Client: Which surface of this bacterial DUF488 family protein does my nanobody cover?
Target: MPESRIGLKRIYEPPDPSDGRRVLVDRLWPRGMTKAEAAVDEWAKDLAPSADLRRRYHGRPEDWEAFRALYRAELAGREGELDRLAALTREGPVTLLFASKNEARNNATVLKAVLEERLRGRGPAGA
Starting nanobody: QVQLQESGGGLVQPGGSLRLSCAASGTTISRNFMGWYRQAPGKERELVASIFSSGSIWYAESVEGRFTISRDNVKNTLYLQMNSLKPEDTAMYYCRDNTKASWGQGTQVTVSS

Co-folded model of the target and the binder:
């Protein structure tokens, strides 16, 4: 099985079969999208940044490192959900969907990095 | 080897106060991103307070104004002063060194009328 492939895509871009399993990782449903149009397979709200964190950090460049550190700290408490999502990536492609216009620096980019770290954390125990 | 030992939990009435301590060894908390988490039965752990190495502090809205995170760099100990406690603050409280990805064992806080 090749290493997991985790894609990132704005939810407003058209769905494509190569997306694999489409997982929304924002806390709020995207404005102006019906469920049919979004073609979301799973809405992983528990892995999204908390409402408190989102309200405090509004996407300004000077806030990015604090946001990233705090969001990673929040994710540290959600190990069960992270493991479940990581298991999905082993079954096939997974695309993390987000609404942010900043495609390089957003919650999905942080979550992807966290998932990749978990998947790289010691491979099979070499049984 | 990082070891984090929480203490100071207990049973307290609503409106009461508790001070949690997290004694650390194998790490230097003044240089690390430290946090306090809590886990109520049937829920995931949630971050309630954190302190960056710079000294900058973050609180969850649910505890802001009531809880105070601090550290004593000489004793290598992290604290959480919890005032005006409410029943919804009832949880197992954990210290975490987020830089080292290390958890403490937890201390129970119970707020009951």
């Amino acid at each position: 099985m090749p290493e997991s492939r985790i894609g990132l895509k704005r939810i407003y871009e058209p769905p494509d079969p190569s997306d694999g399993r489409r997982v929304l990782v924002d806390r709020l449903w995207p404005r102006g999208m019906t469920k049919a149009e979004a073609a979301v397979d799973e809405w992983a709200k528990d892995l999204a940044p908390s409402a408190d964190l989102r309200r405090r950090y509004h996407g300004r460049p000077e806030d990015w490192e604090a946001f990233r550190a705090l969001y990673r700290a929040e994710l540290a408490g959600r190990e069960g959900e992270l493991d479940r999502l990581a298991a999905l990536t082993r079954e096939g492609p997974v695309t993390l969907l987000f609404a942010s216009k900043n495609e390089a620096r957003n919650n999905a980019t942080v979550l992807k990095a966290v998932l990749e770290e978990r998947l790289r954390g010691r491979g099979p125990a070499g049984a | 080897q990082v070891q984090l030992q929480e203490s100071g939990g207990g049973l307290v009435q609503p409106g009461g106060s508790l001070r949690l301590s997290c004694a650390a060894s194998g790490t230097t908390i003044s240089r690390n991103f430290m946090g306090w988490y809590r886990q109520a039965p049937g829920k995931e752990r949630e971050l309630v307070a954190s302190i960056f190495s710079s000294g900058s502090i973050w609180y969850a809205e649910s505890v802001e104004g009531r809880f105070t995170i601090s550290r004593d760099n000489v004793k290598n100990t992290l604290y959480l002063q919890m005032n005006s406690l409410k029943p919804e603050d009832t949880a197992m409280y954990y210290c975490r060194d987020n830089t080292k990805a290390s958890w403490g064992q937890g201390t129970q806080v119970t707020v009951s009328s």

Consultant: A mostly helical face, where the target's A66, A69, L70, A73 and A76 form a nonpolar strip flanked by charged residues such as R55, R56 and E74. Every structure and binding effect here is computed, and none is measured. Numbering runs sequentially along each chain, without an antibody scheme.

Client: With the starting nanobody as the parent sequence, what does N98S do?

Consultant: It is expected to hurt badly. The binder's N98, in CDR3, only grazes the target's A73, and with serine there is no reliable pose. So faint a contact does not explain the loss.

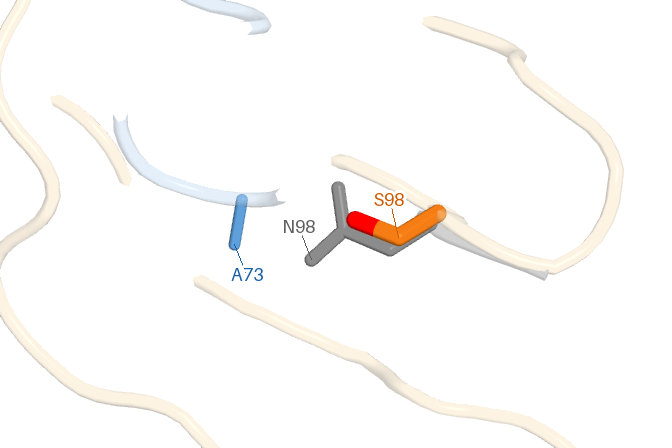
N98S overlaid on the parent pose near the target's A73, with the old side chain gray, the new one orange and target residues blue. Here and below, any dashes link polar atoms that lie close in one sampled model; only those that persist from model to model count as bonds in the text.

Client: What about W58V in CDR2?

Consultant: That variant comes out far behind in the prediction. W58 rests against the target's L70, and valine leaves the placement uncertain, probably because it cannot replace the broad indole surface.

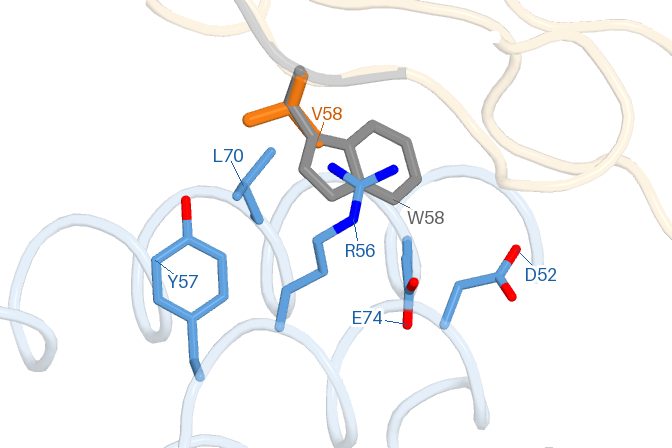
W58V overlaid on the parent pose, with the target's R56, Y57 and L70.

Client: And F33L+S54N+Y59D?

Consultant: Together they are expected to hurt greatly. In the parent, F33 of CDR1 covers the target's A69, L70 and A73, S54 has no steady partner, and Y59 makes a backbone hydrogen bond to the target's R56. No dependable pose remains, and no single edit can be blamed.

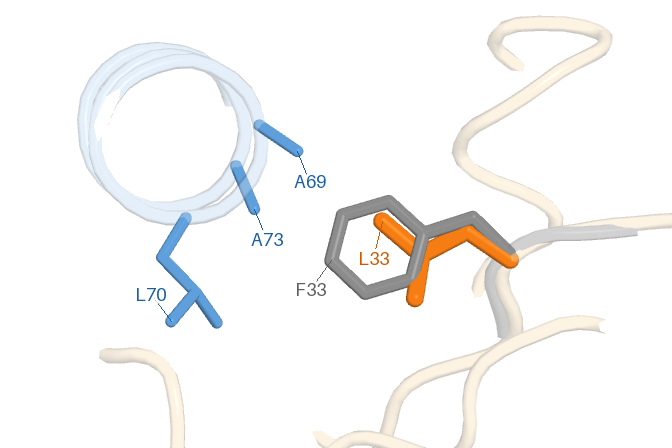
F33L overlaid on the parent pose, with the target's A69, L70 and A73.

Client: How does R96N fare?

Consultant: It falls far behind in the prediction, without a settled pose. R96, in CDR3, lies against the target's A76. Arginine has a long nonpolar stem, and asparagine may be too short and polar to stand in.

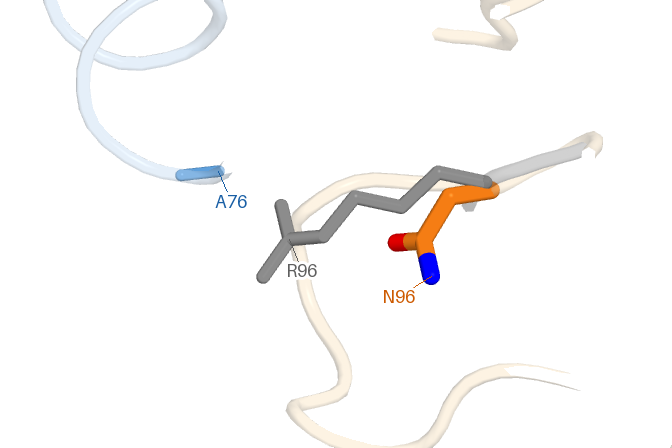
R96N overlaid on the parent pose, beside the target's A76.

Client: What happens with F33W?

Consultant: It is expected to hurt severely. The phenyl ring's fit over the target's A69, L70 and A73 gives way to an uncertain pose. Tryptophan is also aromatic, but perhaps too bulky here.

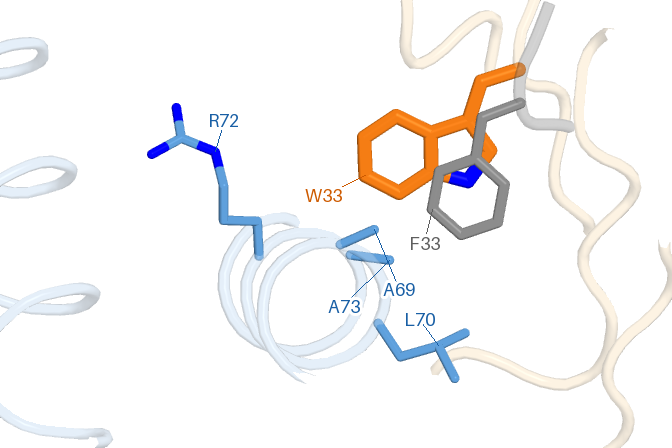
F33W with the target's A69, L70, R72 and A73.

Client: And F33R?

Consultant: The prediction puts it far behind, with no clear docking. Arginine would bring a charge onto the nonpolar patch that F33 covers, close to the target's R72, which is plausibly costly.

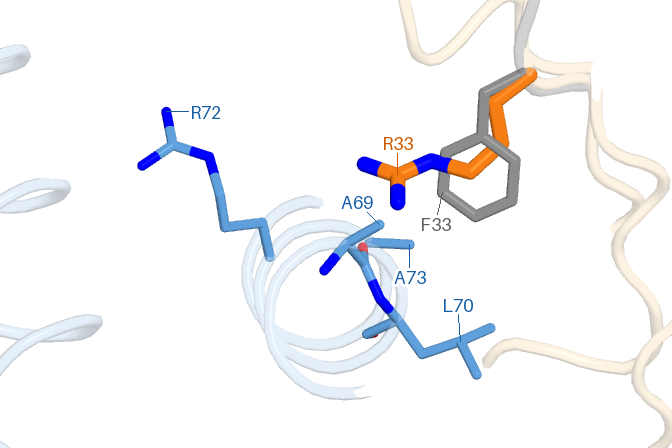
F33R overlaid on the parent pose, with the target's A69, L70, R72 and A73.

Client: What does R96I do?

Consultant: This edit is expected to hurt a great deal, leaving no reliable pose. Being nonpolar is apparently not enough: short, branched isoleucine may not reach the target's A76 as arginine does.

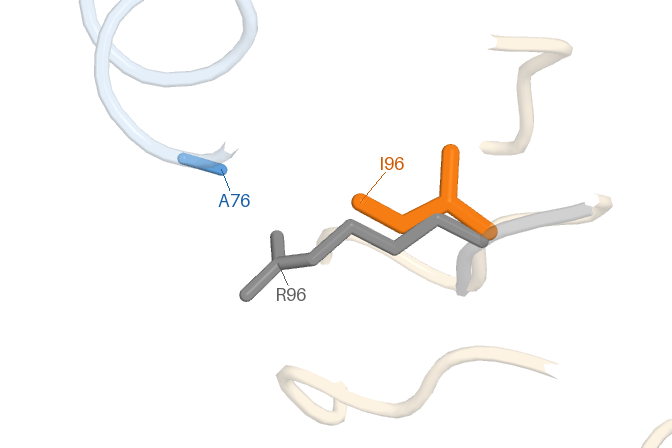
R96I overlaid on the parent pose, beside the target's A76.

Client: How about F33Y+S50R+F52W?

Consultant: The trio comes out far behind in the prediction. The binder's F33 and F52 share the target's A69 and L70, F52 also reaches A66, and the binder's S50 brushes L70. Enlarging all three may crowd this patch, and the variant finds no convincing placement.

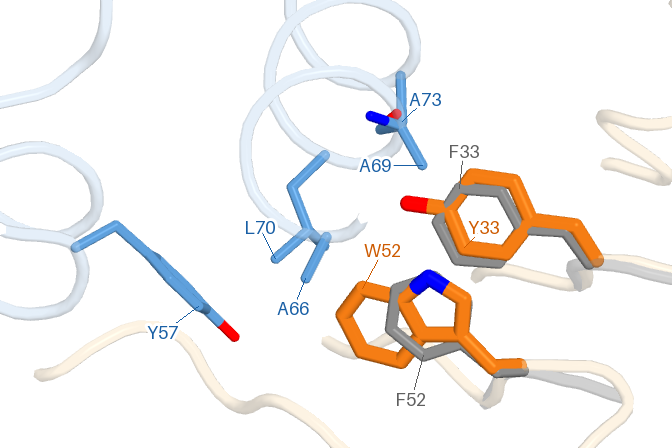
F33Y and F52W overlaid on the parent pose, with the target's A66, A69, L70 and A73.

Client: What does S54N do alone?

Consultant: It is expected to help greatly, and this variant becomes the parent sequence. Neither serine nor asparagine holds a steady target contact, but the binder's W58 now also leans on the target's R56. The benefit may be indirect, through the shape of CDR2.

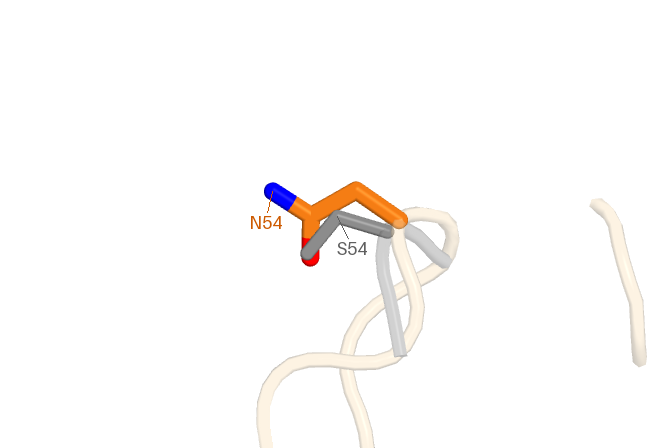
S54N, with no target residue close enough to be drawn.

Client: On that parent, what about R96F?

Consultant: It comes out about level in the prediction and is not carried forward. Phenylalanine meets the target's A76 as arginine does, while the binder's L47 loses touch with the target's E74. Reach and packing surface seem to matter more than charge at 96.

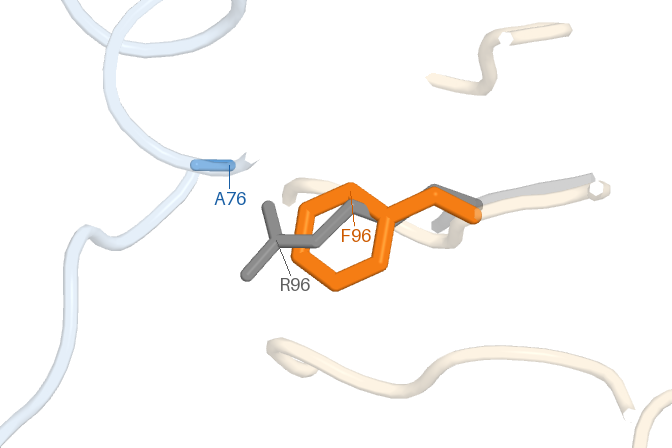
R96F beside the target's A76.

Client: And F52Y+N98Q?

Consultant: The pair is expected to hurt badly, with no trustworthy pose. F52 sits on the target's A66, A69 and L70, while N98 skims A73 and A76. A hydroxyl on that nonpolar patch or a longer amide could be responsible.

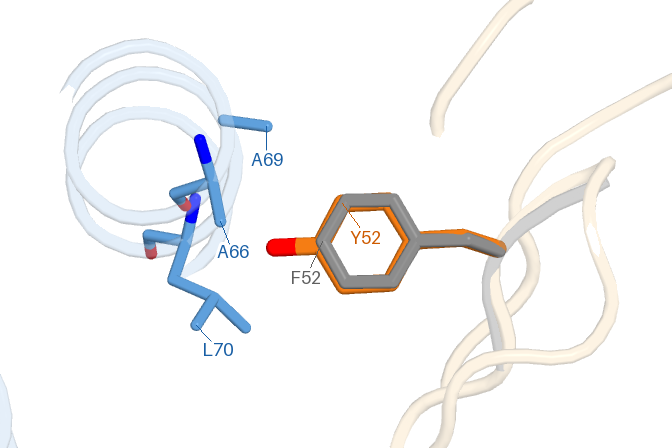
F52Y overlaid on the parent pose, with the target's A66, A69 and L70.

Client: What of F33N+F52W+R96Q?

Consultant: In the prediction it lands far behind, its placement unresolved. The parent's three side chains span the target's strip from A66 to A76. Adding polarity at 33 and bulk at 52 while shortening 96 may spoil that fit, though their shares cannot be separated.

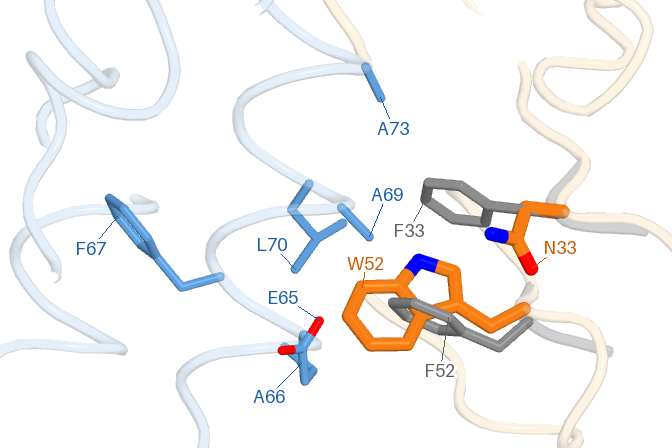
F33N and F52W overlaid on the parent pose, with the target's A66, A69, L70 and A73.

Client: How does R31S+Y59D do?

Consultant: It comes out ahead in the prediction and becomes the parent sequence. Position 31 has no steady contact before or after, and D59 loses the backbone hydrogen bond that Y59 makes to the target's R56. Elsewhere, the binder's E44 gains contact with the target's G80, and its L47 with the target's A73. The nanobody may settle differently, but neither edit can claim the credit.

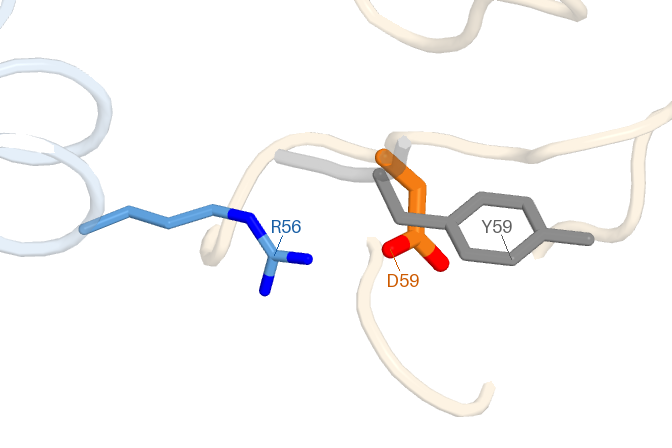
Y59D near the target's R56.

Client: What about F33L+S50A+A101K?

Consultant: These edits are expected to help, and all three join the parent sequence. Of the target's A69, L70 and A73, L33 keeps only A69, and A50 grazes L70 much as serine does. Where A101 has no steady partner, K101 forms a salt bridge with the target's E117, though it also nears the like-charged R72. That bridge may offset the smaller footprint at 33, but no variant isolates it.

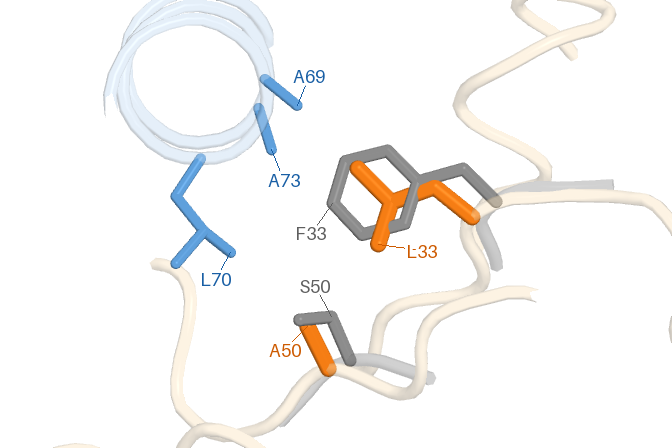
F33L and S50A with the target's A69, L70 and A73.

Client: And F52V+W58Y+N98I?

Consultant: The prediction leaves this variant far behind, with no reliable pose. In the parent, F52 contacts the target's A66 and L70, W58 its R56 and L70, and N98 its A73. Shrinking both aromatics may uncover L70, although N98I could contribute too.

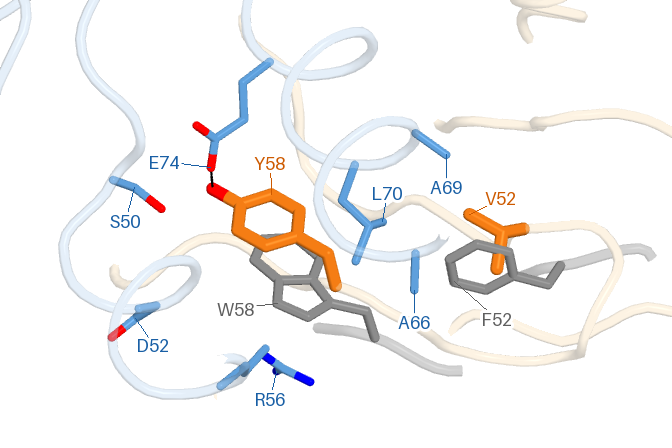
F52V and W58Y with the target's R56, A66, A69 and L70.

Client: What does A50V+F52G+R96K do?

Consultant: It is expected to hurt heavily, and no firm placement emerges. Glycine removes the ring lying on the target's A66 and L70, a plausible cause. Valine also adds bulk where A50 grazes L70, and lysine alters the side chain resting on the target's A76.

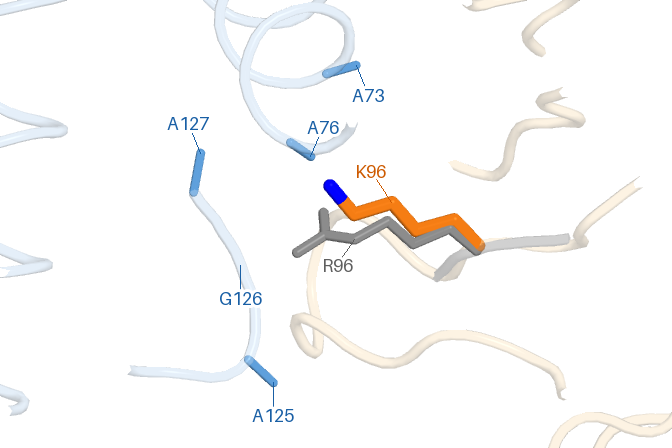
R96K overlaid on the parent pose, near the target's A73 and A76.

Client: Which design is best overall?

Consultant: The one carrying R31S+F33L+S50A+S54N+Y59D+A101K, which comes out far ahead of the start in the prediction, with a confidently modelled interface.
Final nanobody: QVQLQESGGGLVQPGGSLRLSCAASGTTISSNLMGWYRQAPGKERELVAAIFSNGSIWDAESVEGRFTISRDNVKNTLYLQMNSLKPEDTAMYYCRDNTKKSWGQGTQVTVSS

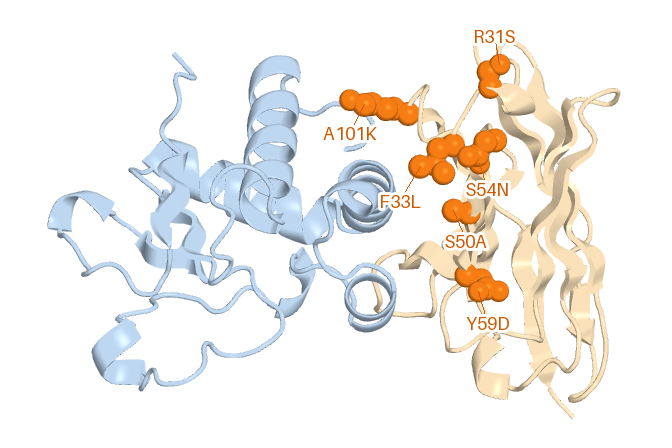
The whole final complex, with the target pale blue, the binder pale orange and side chains that differ from the start as orange spheres.

Client: So what does this target want from a binder?

Consultant: The predictions favor nonpolar cover for its helical strip: the binder's F52 and W58 around L70, phenylalanine or leucine at 33 on A69, and arginine or phenylalanine at 96 on A76. In the framework, Y37 and L47 meet the target's A73, while E44, R45 and W103 engage its stretch from G77 to E81.

Around the rim, the final model pairs opposite charges: the binder's D59 and E64 with the target's R56, E61 with R55, R45 with E79, and K101 with E117. D59's bridge appears in the final design, though not when that edit first enters.

The predictions also favor asparagine at binder positions 54 and 98. They disfavor tryptophan or arginine at 33, valine at 58, asparagine or isoleucine at 96, and serine at 98. Every variant replacing F52 falls behind, though always with other edits. Such combinations call for caution, since F33L, S54N and Y59D lose as a trio, yet all appear in the best predicted design.